# Changing a minibinder against a DUF3795 domain-containing protein

The target is a DUF3795 domain-containing protein from Methanococcoides.

Target sequence: MSEIEIGCCGACCKTCRELKNKNCRGCKLGYEDGERDIDRAKCKIKLCCFRDRKYETCADCPEWESCDIVQEWYSKGYQRGKCRESIEFIRKEGYGEFIKRADRWKNHYGKLD

Starting binder sequence: SIKEAIRIMRQMITILRRMLAIAHRNRSLWAQLQSLMPSRQVQATIDFLDELIDLIDDNISYLEDQVEDLEKLEAKNQ

Modelled complex:
């Protein structure tokens, strides 16, 4: 698993059921080859993080804790809250430690302990 | 009991998965209608179904995780 397979919000696209089922094209996948137009994206988190600021994920953003856009998004459900936990883990432990744990997941989130 | 809680949660997951499949099928038809005969009412229905699908999926994920944790707890208590 590489960092491009981690969604801006913290969702793990490599292990995501929606990507596996072809209901989603992934957060950052398909842009390097020009298959997708980033200006057509509707996700505000991806537009800020990937297009505008050019971070790997929101974990790289120094304003993450105070960001109204992503923090409000995290508050809207159980799975979104799990993505917050993933970004918090990456901020503390780094991408390498996150990838070791996420690589075996069966969903776009999972256990980090 | 832990076993009874697991049984109930699995029944709930089964029902929610059926609801999810139905919601997806219905949304697909509304999306086709929006493509042929666009309207604000049809779009509003699609938006509602998207919110419903998200909620159902969220509840399934929560229950699946709870079942997993309870199964591990039960195994340790043998």

All structures and binding effects described here are computed predictions, not measurements.

## Design 1: positions 61 and 62

Isoleucine in place of the binder's Ser61, with asparagine in place of Tyr62, is predicted to impair binding severely. In the parent sequence, both sit on the second helix and touch the target's Tyr78; Ser61 also meets Tyr109 and hydrogen-bonds to Gln79. The variant has no reliable bound structure, so neither change can be singled out.

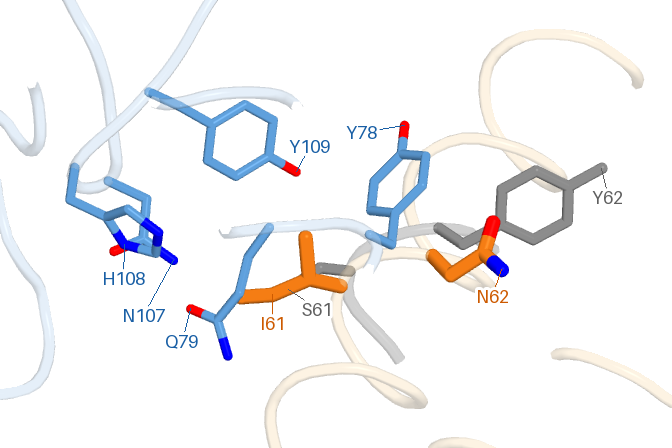
Isoleucine at 61 and asparagine at 62 near the target's Tyr78, Gln79 and Tyr109, with old side chains gray, new ones orange and target residues blue. In every panel, a dashed line is a polar contact in that particular model; the text counts only contacts that most of the models share.

## Design 2: position 10

Lysine in place of the binder's Arg10 is predicted to be harmless. Neither side chain makes lasting contact with the target from this spot on the first helix, and the positive charge is preserved. The parent sequence stays.

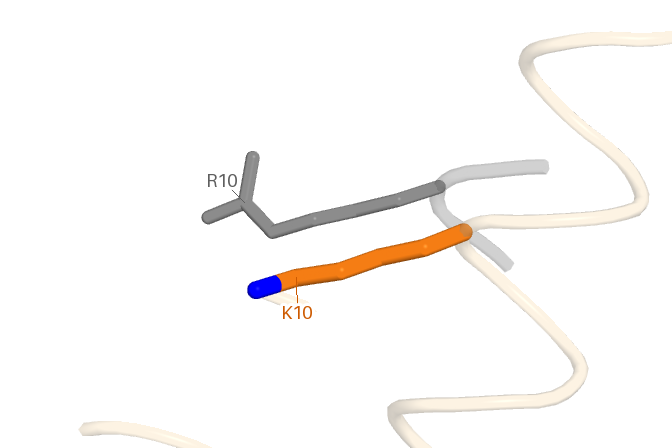
Lysine in place of Arg10, with no target residue near enough to draw.

## Design 3: positions 61 and 65

Proline in place of the binder's Ser61 and glutamate in place of Asp65 are together predicted to be very harmful. Asp65 normally lies against the target's Tyr78 and Tyr109 and hydrogen-bonds to both. Proline could distort the helix, and the longer glutamate could overshoot these partners, but no dependable complex emerges to test either idea.

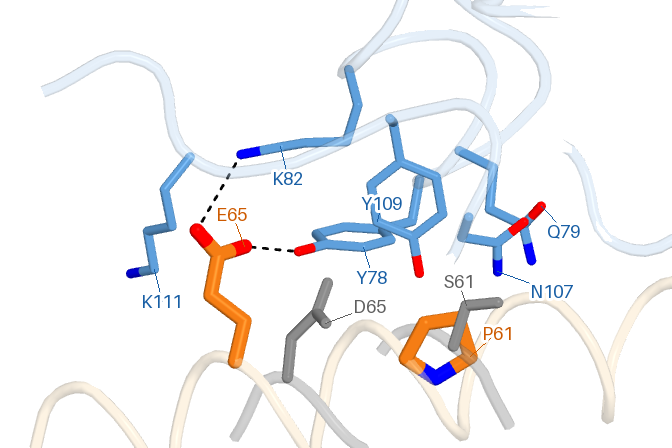
Proline at 61 and glutamate at 65 near the target's Tyr78, Gln79 and Tyr109.

## Design 4: positions 57 and 58

With threonine in place of the binder's Asp57 and leucine in place of Asp58, predicted binding is greatly impaired. In the parent sequence, Asp57 hydrogen-bonds to the target's Gln79, while Asp58 rests against Gly77 and Tyr78 and bonds to the backbone of Tyr78 and Gln79. Leucine's side chain cannot form such bonds, which may be why the variant's placement becomes uncertain.

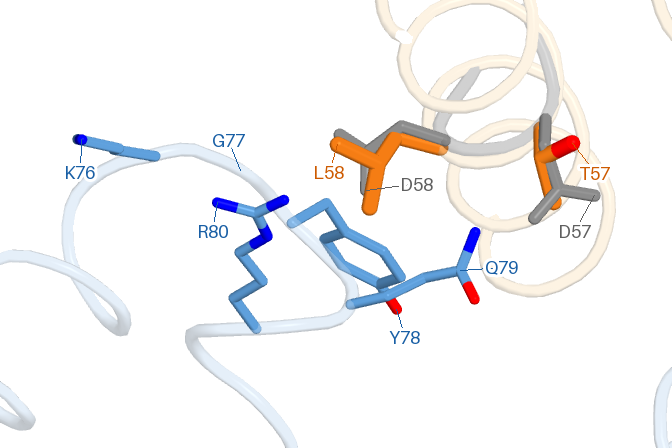
Threonine at 57 and leucine at 58, overlaid on the earlier design's pose near the target's Gly77, Tyr78 and Gln79.

## Design 5: position 57

Leucine in place of the binder's Asp57 is predicted to improve binding. It gives up the hydrogen bonds to the target's Gln79 and settles against Glu18. On the binder's first helix, His24 also gains hydrogen bonds to the target's Glu18 and Asn23. Removing a negative charge near Glu18 plausibly helps, as may these new bonds. This becomes the parent sequence.

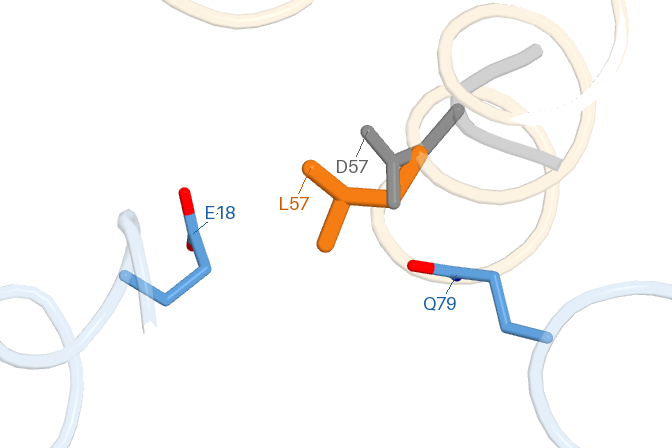
Leucine in place of Asp57, with the target's Glu18 and Gln79.

## Design 6: position 64

Arginine in place of the binder's Glu64 is predicted to leave binding about the same. A salt bridge to the target's Arg17 gives way to contact between like charges. Either the bridge contributes little or the new packing offsets its loss. Glu64 is retained.

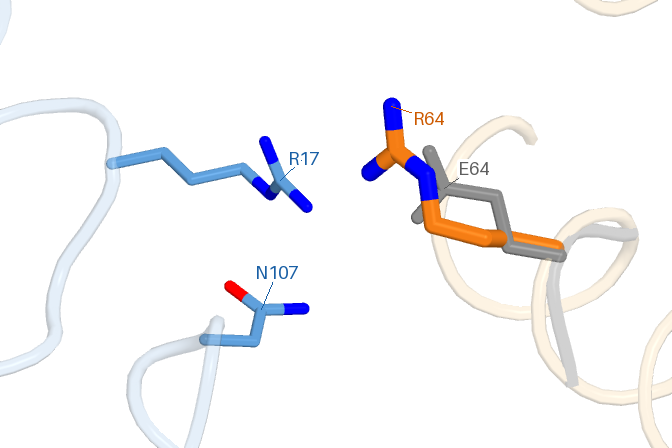
Arginine in place of Glu64, with the target's Arg17 and Asn107.

## Design 7: position 58

Glutamate in place of the binder's Asp58 is predicted to be harmful. It keeps the hydrogen bonds to the target's backbone at Tyr78 and Gln79 and even adds packing against Gln79, so the contacts do not explain the loss. Perhaps the longer, more flexible side chain costs more to hold still. Asp58 stays.

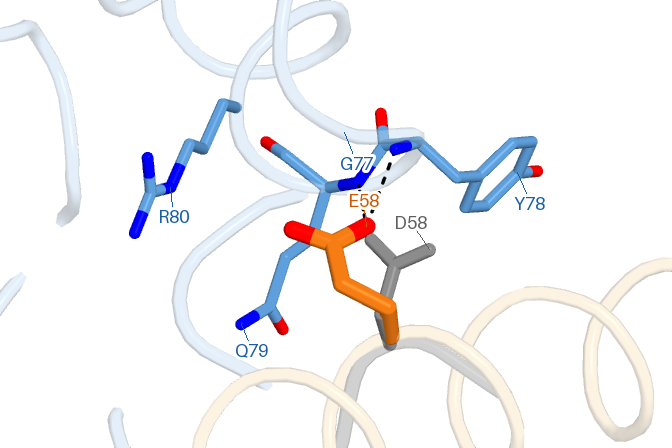
Glutamate in place of Asp58, beside the target's Gly77, Tyr78 and Gln79.

## Design 8: positions 57 and 61

Phenylalanine in place of the binder's Leu57, plus aspartate in place of Ser61, is predicted to impair binding sharply. Leu57 had touched the target's Glu18, and Ser61 had nestled among Tyr78, Gln79, Asn107 and Tyr109. The ring may be too bulky, or the charge costly to bury; without a trustworthy complex, the cause remains open.

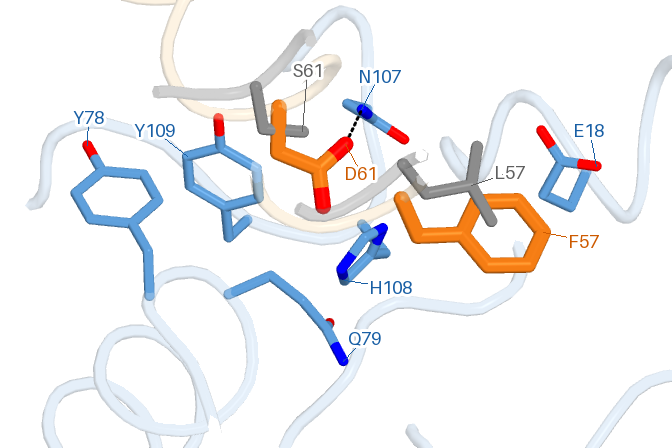
Phenylalanine at 57 and aspartate at 61 near the target's Glu18, Gln79 and Tyr109.

## Design 9: positions 17 and 59

Serine in place of the binder's Arg17 and threonine in place of Asn59 are jointly predicted to be helpful. The binder's Arg17, on the first helix, had been close to the target's own Arg17, and serine makes no lasting contact. Position 59 has no regular target partner before or after. Relief of charge repulsion is a reasonable inference, though neither change is tested alone. Both enter the parent sequence.

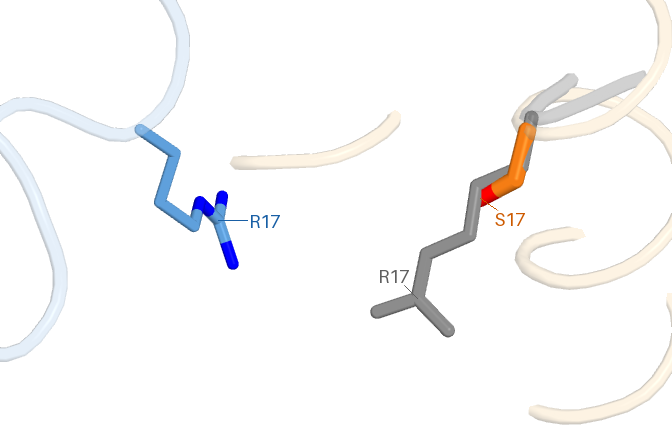
Serine in place of the binder's Arg17, with the target's Arg17.

## Design 10: positions 54 and 61

Predicted binding improves with phenylalanine in place of the binder's Asp54 and leucine in place of Ser61. At 54, a salt bridge to the target's Arg80 is exchanged for a ring lying across Lys76, Gly77, Gln79 and Arg80. Leu61 gives up serine's hydrogen bonds and its contact with Tyr78, but still presses against Gln79 and Tyr109.

These polar target residues also offer carbon-rich surfaces, and covering them probably outweighs the lost polar bonds. The pair is carried forward in the parent sequence.

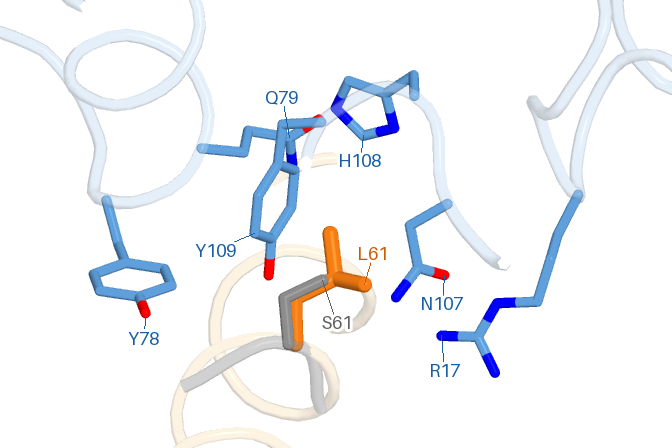
Leucine in place of Ser61, near the target's Tyr78, Gln79 and Tyr109.

## Design 11: positions 54 and 61

Arginine in place of the binder's Phe54, combined with serine in place of Leu61, is predicted to be very harmful. No convincing bound arrangement remains. Serine at 61 was compatible with earlier modelled complexes, so suspicion falls on arginine, which would bring positive charge toward the target's Lys76 and Arg80.

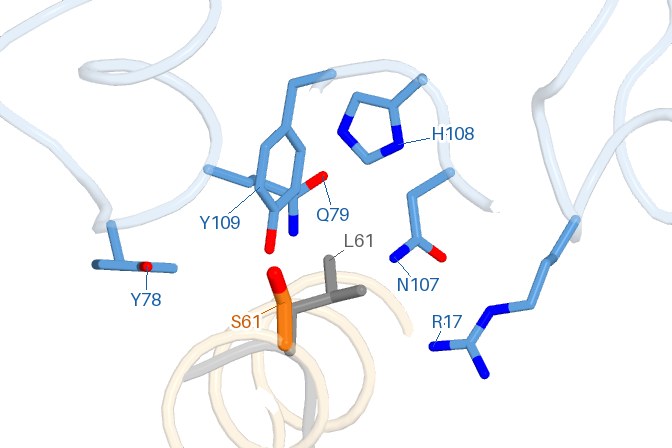
Serine in place of Leu61, overlaid on the earlier design's pose near the target's Gln79 and Tyr109.

## Design 12: positions 57 and 61

Aspartate in place of the binder's Leu57 and serine in place of Leu61 are predicted to impair binding. Asp57 regains its hydrogen bonds to the target's Gln79 but sits near the like-charged Glu18. Ser61 bonds to the target's Arg17 and Asn107, while the binder's Phe54 loses touch with Gly77 and Gln79. The added hydrogen bonds apparently cannot make up for repulsion and poorer packing. Both leucines stay.

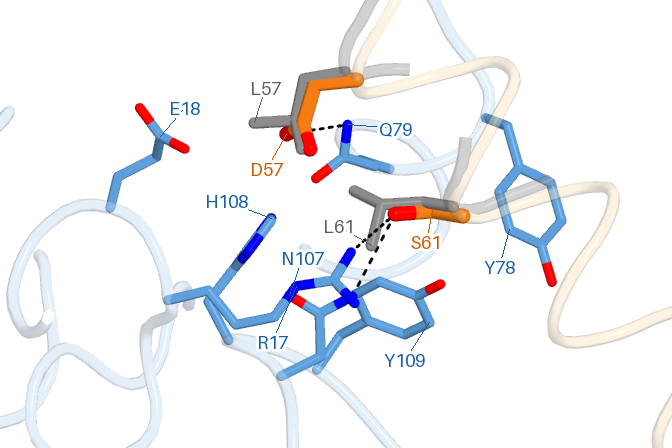
Aspartate at 57 and serine at 61 near the target's Arg17, Glu18, Gln79 and Asn107.

## Design 13: position 61

Isoleucine in place of the binder's Leu61 is predicted to impair binding greatly. It keeps contact with the target's Tyr109 but trades Gln79 for Tyr78. The two side chains are equal in size, so shape is the likely issue: isoleucine branches next to the backbone, where it may crowd the site and suits a helix less well.

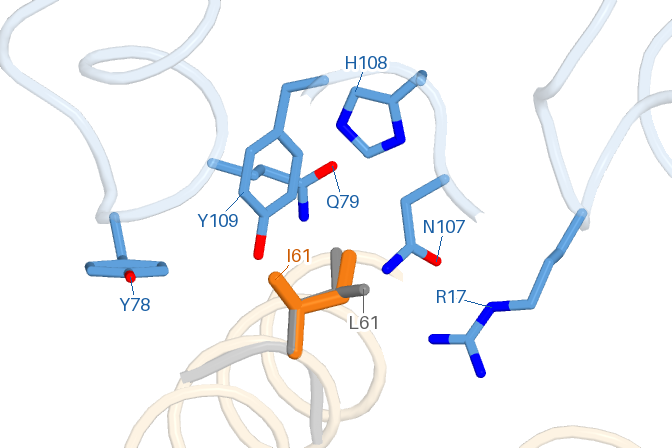
Isoleucine in place of Leu61, near the target's Tyr78, Gln79 and Tyr109.

## Design 14: positions 24 and 58

A large loss of binding is predicted for serine in place of the binder's His24 together with histidine in place of Asp58. The changes disturb hydrogen bonding on both helices: His24 to the target's Glu18 and Asn23, and Asp58 to the backbone of Tyr78 and Gln79. The variant cannot be placed with confidence, and either change could be responsible.

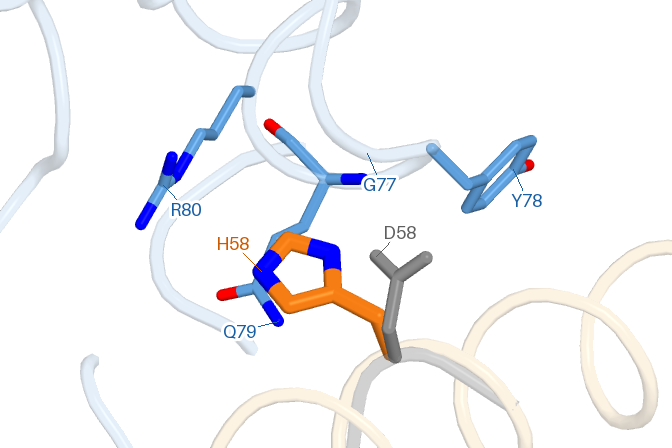
Histidine in place of Asp58, overlaid on the earlier design's pose near the target's Gly77, Tyr78 and Gln79.

## Design 15: positions 64 and 65

Arginine in place of the binder's Glu64, with glutamate in place of Asp65, is predicted to be severely harmful. The modelled complex becomes unreliable. Arg64 alone was tolerated in an earlier parent sequence, which points toward Glu65 and disruption of the hydrogen bonds to the target's Tyr78 and Tyr109, although a combined effect is possible.

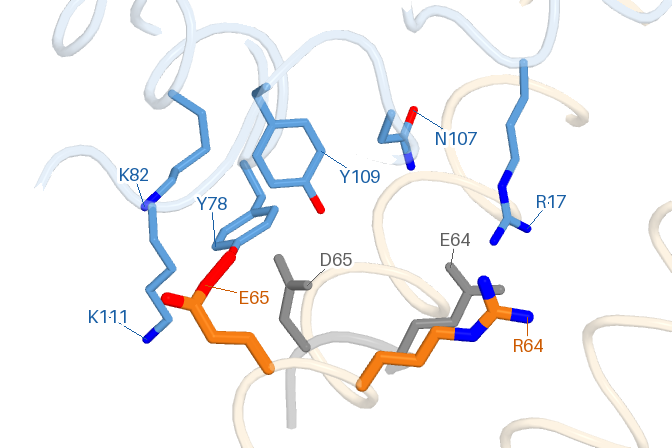
Arginine at 64 and glutamate at 65 near the target's Arg17, Tyr78 and Tyr109.

## Design 16: positions 61 and 65

Isoleucine in place of the binder's Leu61 and serine in place of Asp65 are predicted to impair binding markedly. Ser65 still bonds to the target's Tyr78 but no longer reaches Tyr109, and the binder's Phe54 loses Gly77. Ile61 touches Gln79 this time, as well as both tyrosines. Since isoleucine alone is already predicted to be very harmful, serine's share is unclear.

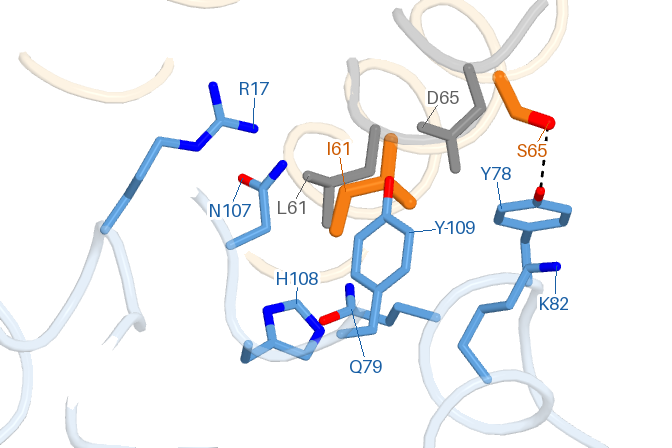
Isoleucine at 61 and serine at 65 near the target's Tyr78, Gln79 and Tyr109.

## Design 17: position 72

Arginine in place of the binder's Lys72 makes little difference to predicted binding. Both put a positive charge near the target's Lys111, so any repulsion presumably persists. Lys72 is kept.

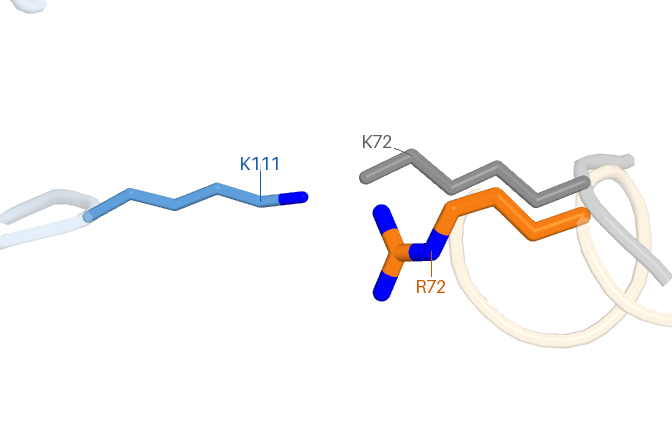
Arginine in place of Lys72, with the target's Lys111.

## Design 18: position 68

Proline in place of the binder's Glu68 is predicted to be harmless. Glu68 only grazes the target's Lys111, proline makes no lasting contact, and the binder's Leu61 picks up contact with Tyr78. Proline usually disrupts helices, but this one lies beyond the main contacts, which may explain the tolerance. The change is not adopted.

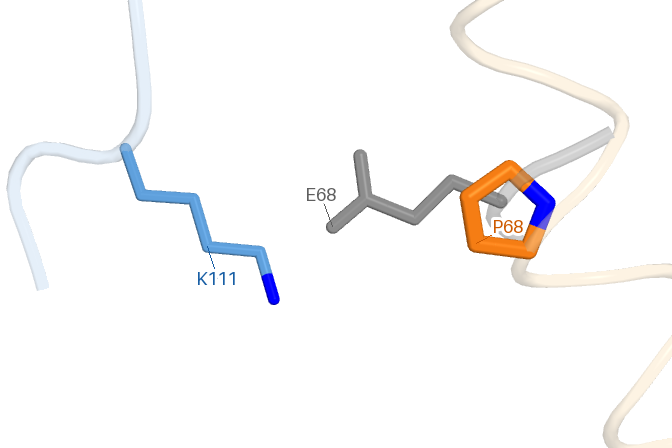
Proline in place of Glu68, with the target's Lys111.

## The resulting binder

The best sequence is that of design 10, which differs from the start by Ser17, Phe54, Leu57, Thr59 and Leu61. It is predicted to bind far better than the starting binder, with a confidently modelled interface.

Final sequence: SIKEAIRIMRQMITILSRMLAIAHRNRSLWAQLQSLMPSRQVQATIDFLDELIFLILDTILYLEDQVEDLEKLEAKNQ

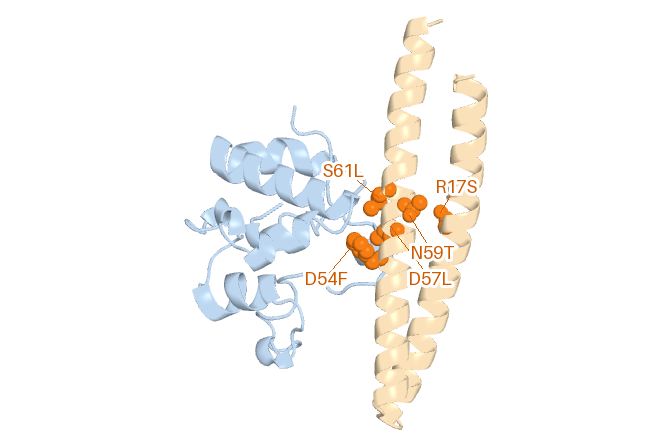
The whole final complex, with the target pale blue, the binder pale orange and the side chains that differ from the start as orange spheres.

## What the predictions favor

The interface centers on the binder's second helix lying against the target's Lys76 to Arg80 and Tyr109. The predictions favor hydrophobic side chains there: phenylalanine at 54 across Lys76 to Arg80, leucine at 57 against Glu18, and leucine at 61 against Gln79 and Tyr109. The gains at 54 and 61 are seen only as a pair.

Alongside these, the predictions favor short hydrogen-bonding side chains: aspartate at 58 for the target's backbone and, with less direct evidence, at 65 for Tyr78 and Tyr109. The binder's Tyr62 against Tyr78 and His24 at Glu18 and Asn23 also seem worth keeping, though neither is changed alone. Binder positions 10, 64, 68 and 72 tolerate the single changes tried.

The clearest things to avoid are isoleucine at 61, glutamate at 58 and aspartate at 57. Paired changes also cast doubt on glutamate at 65 and on positive charge at binder positions 17 and 54, which face positive residues on the target.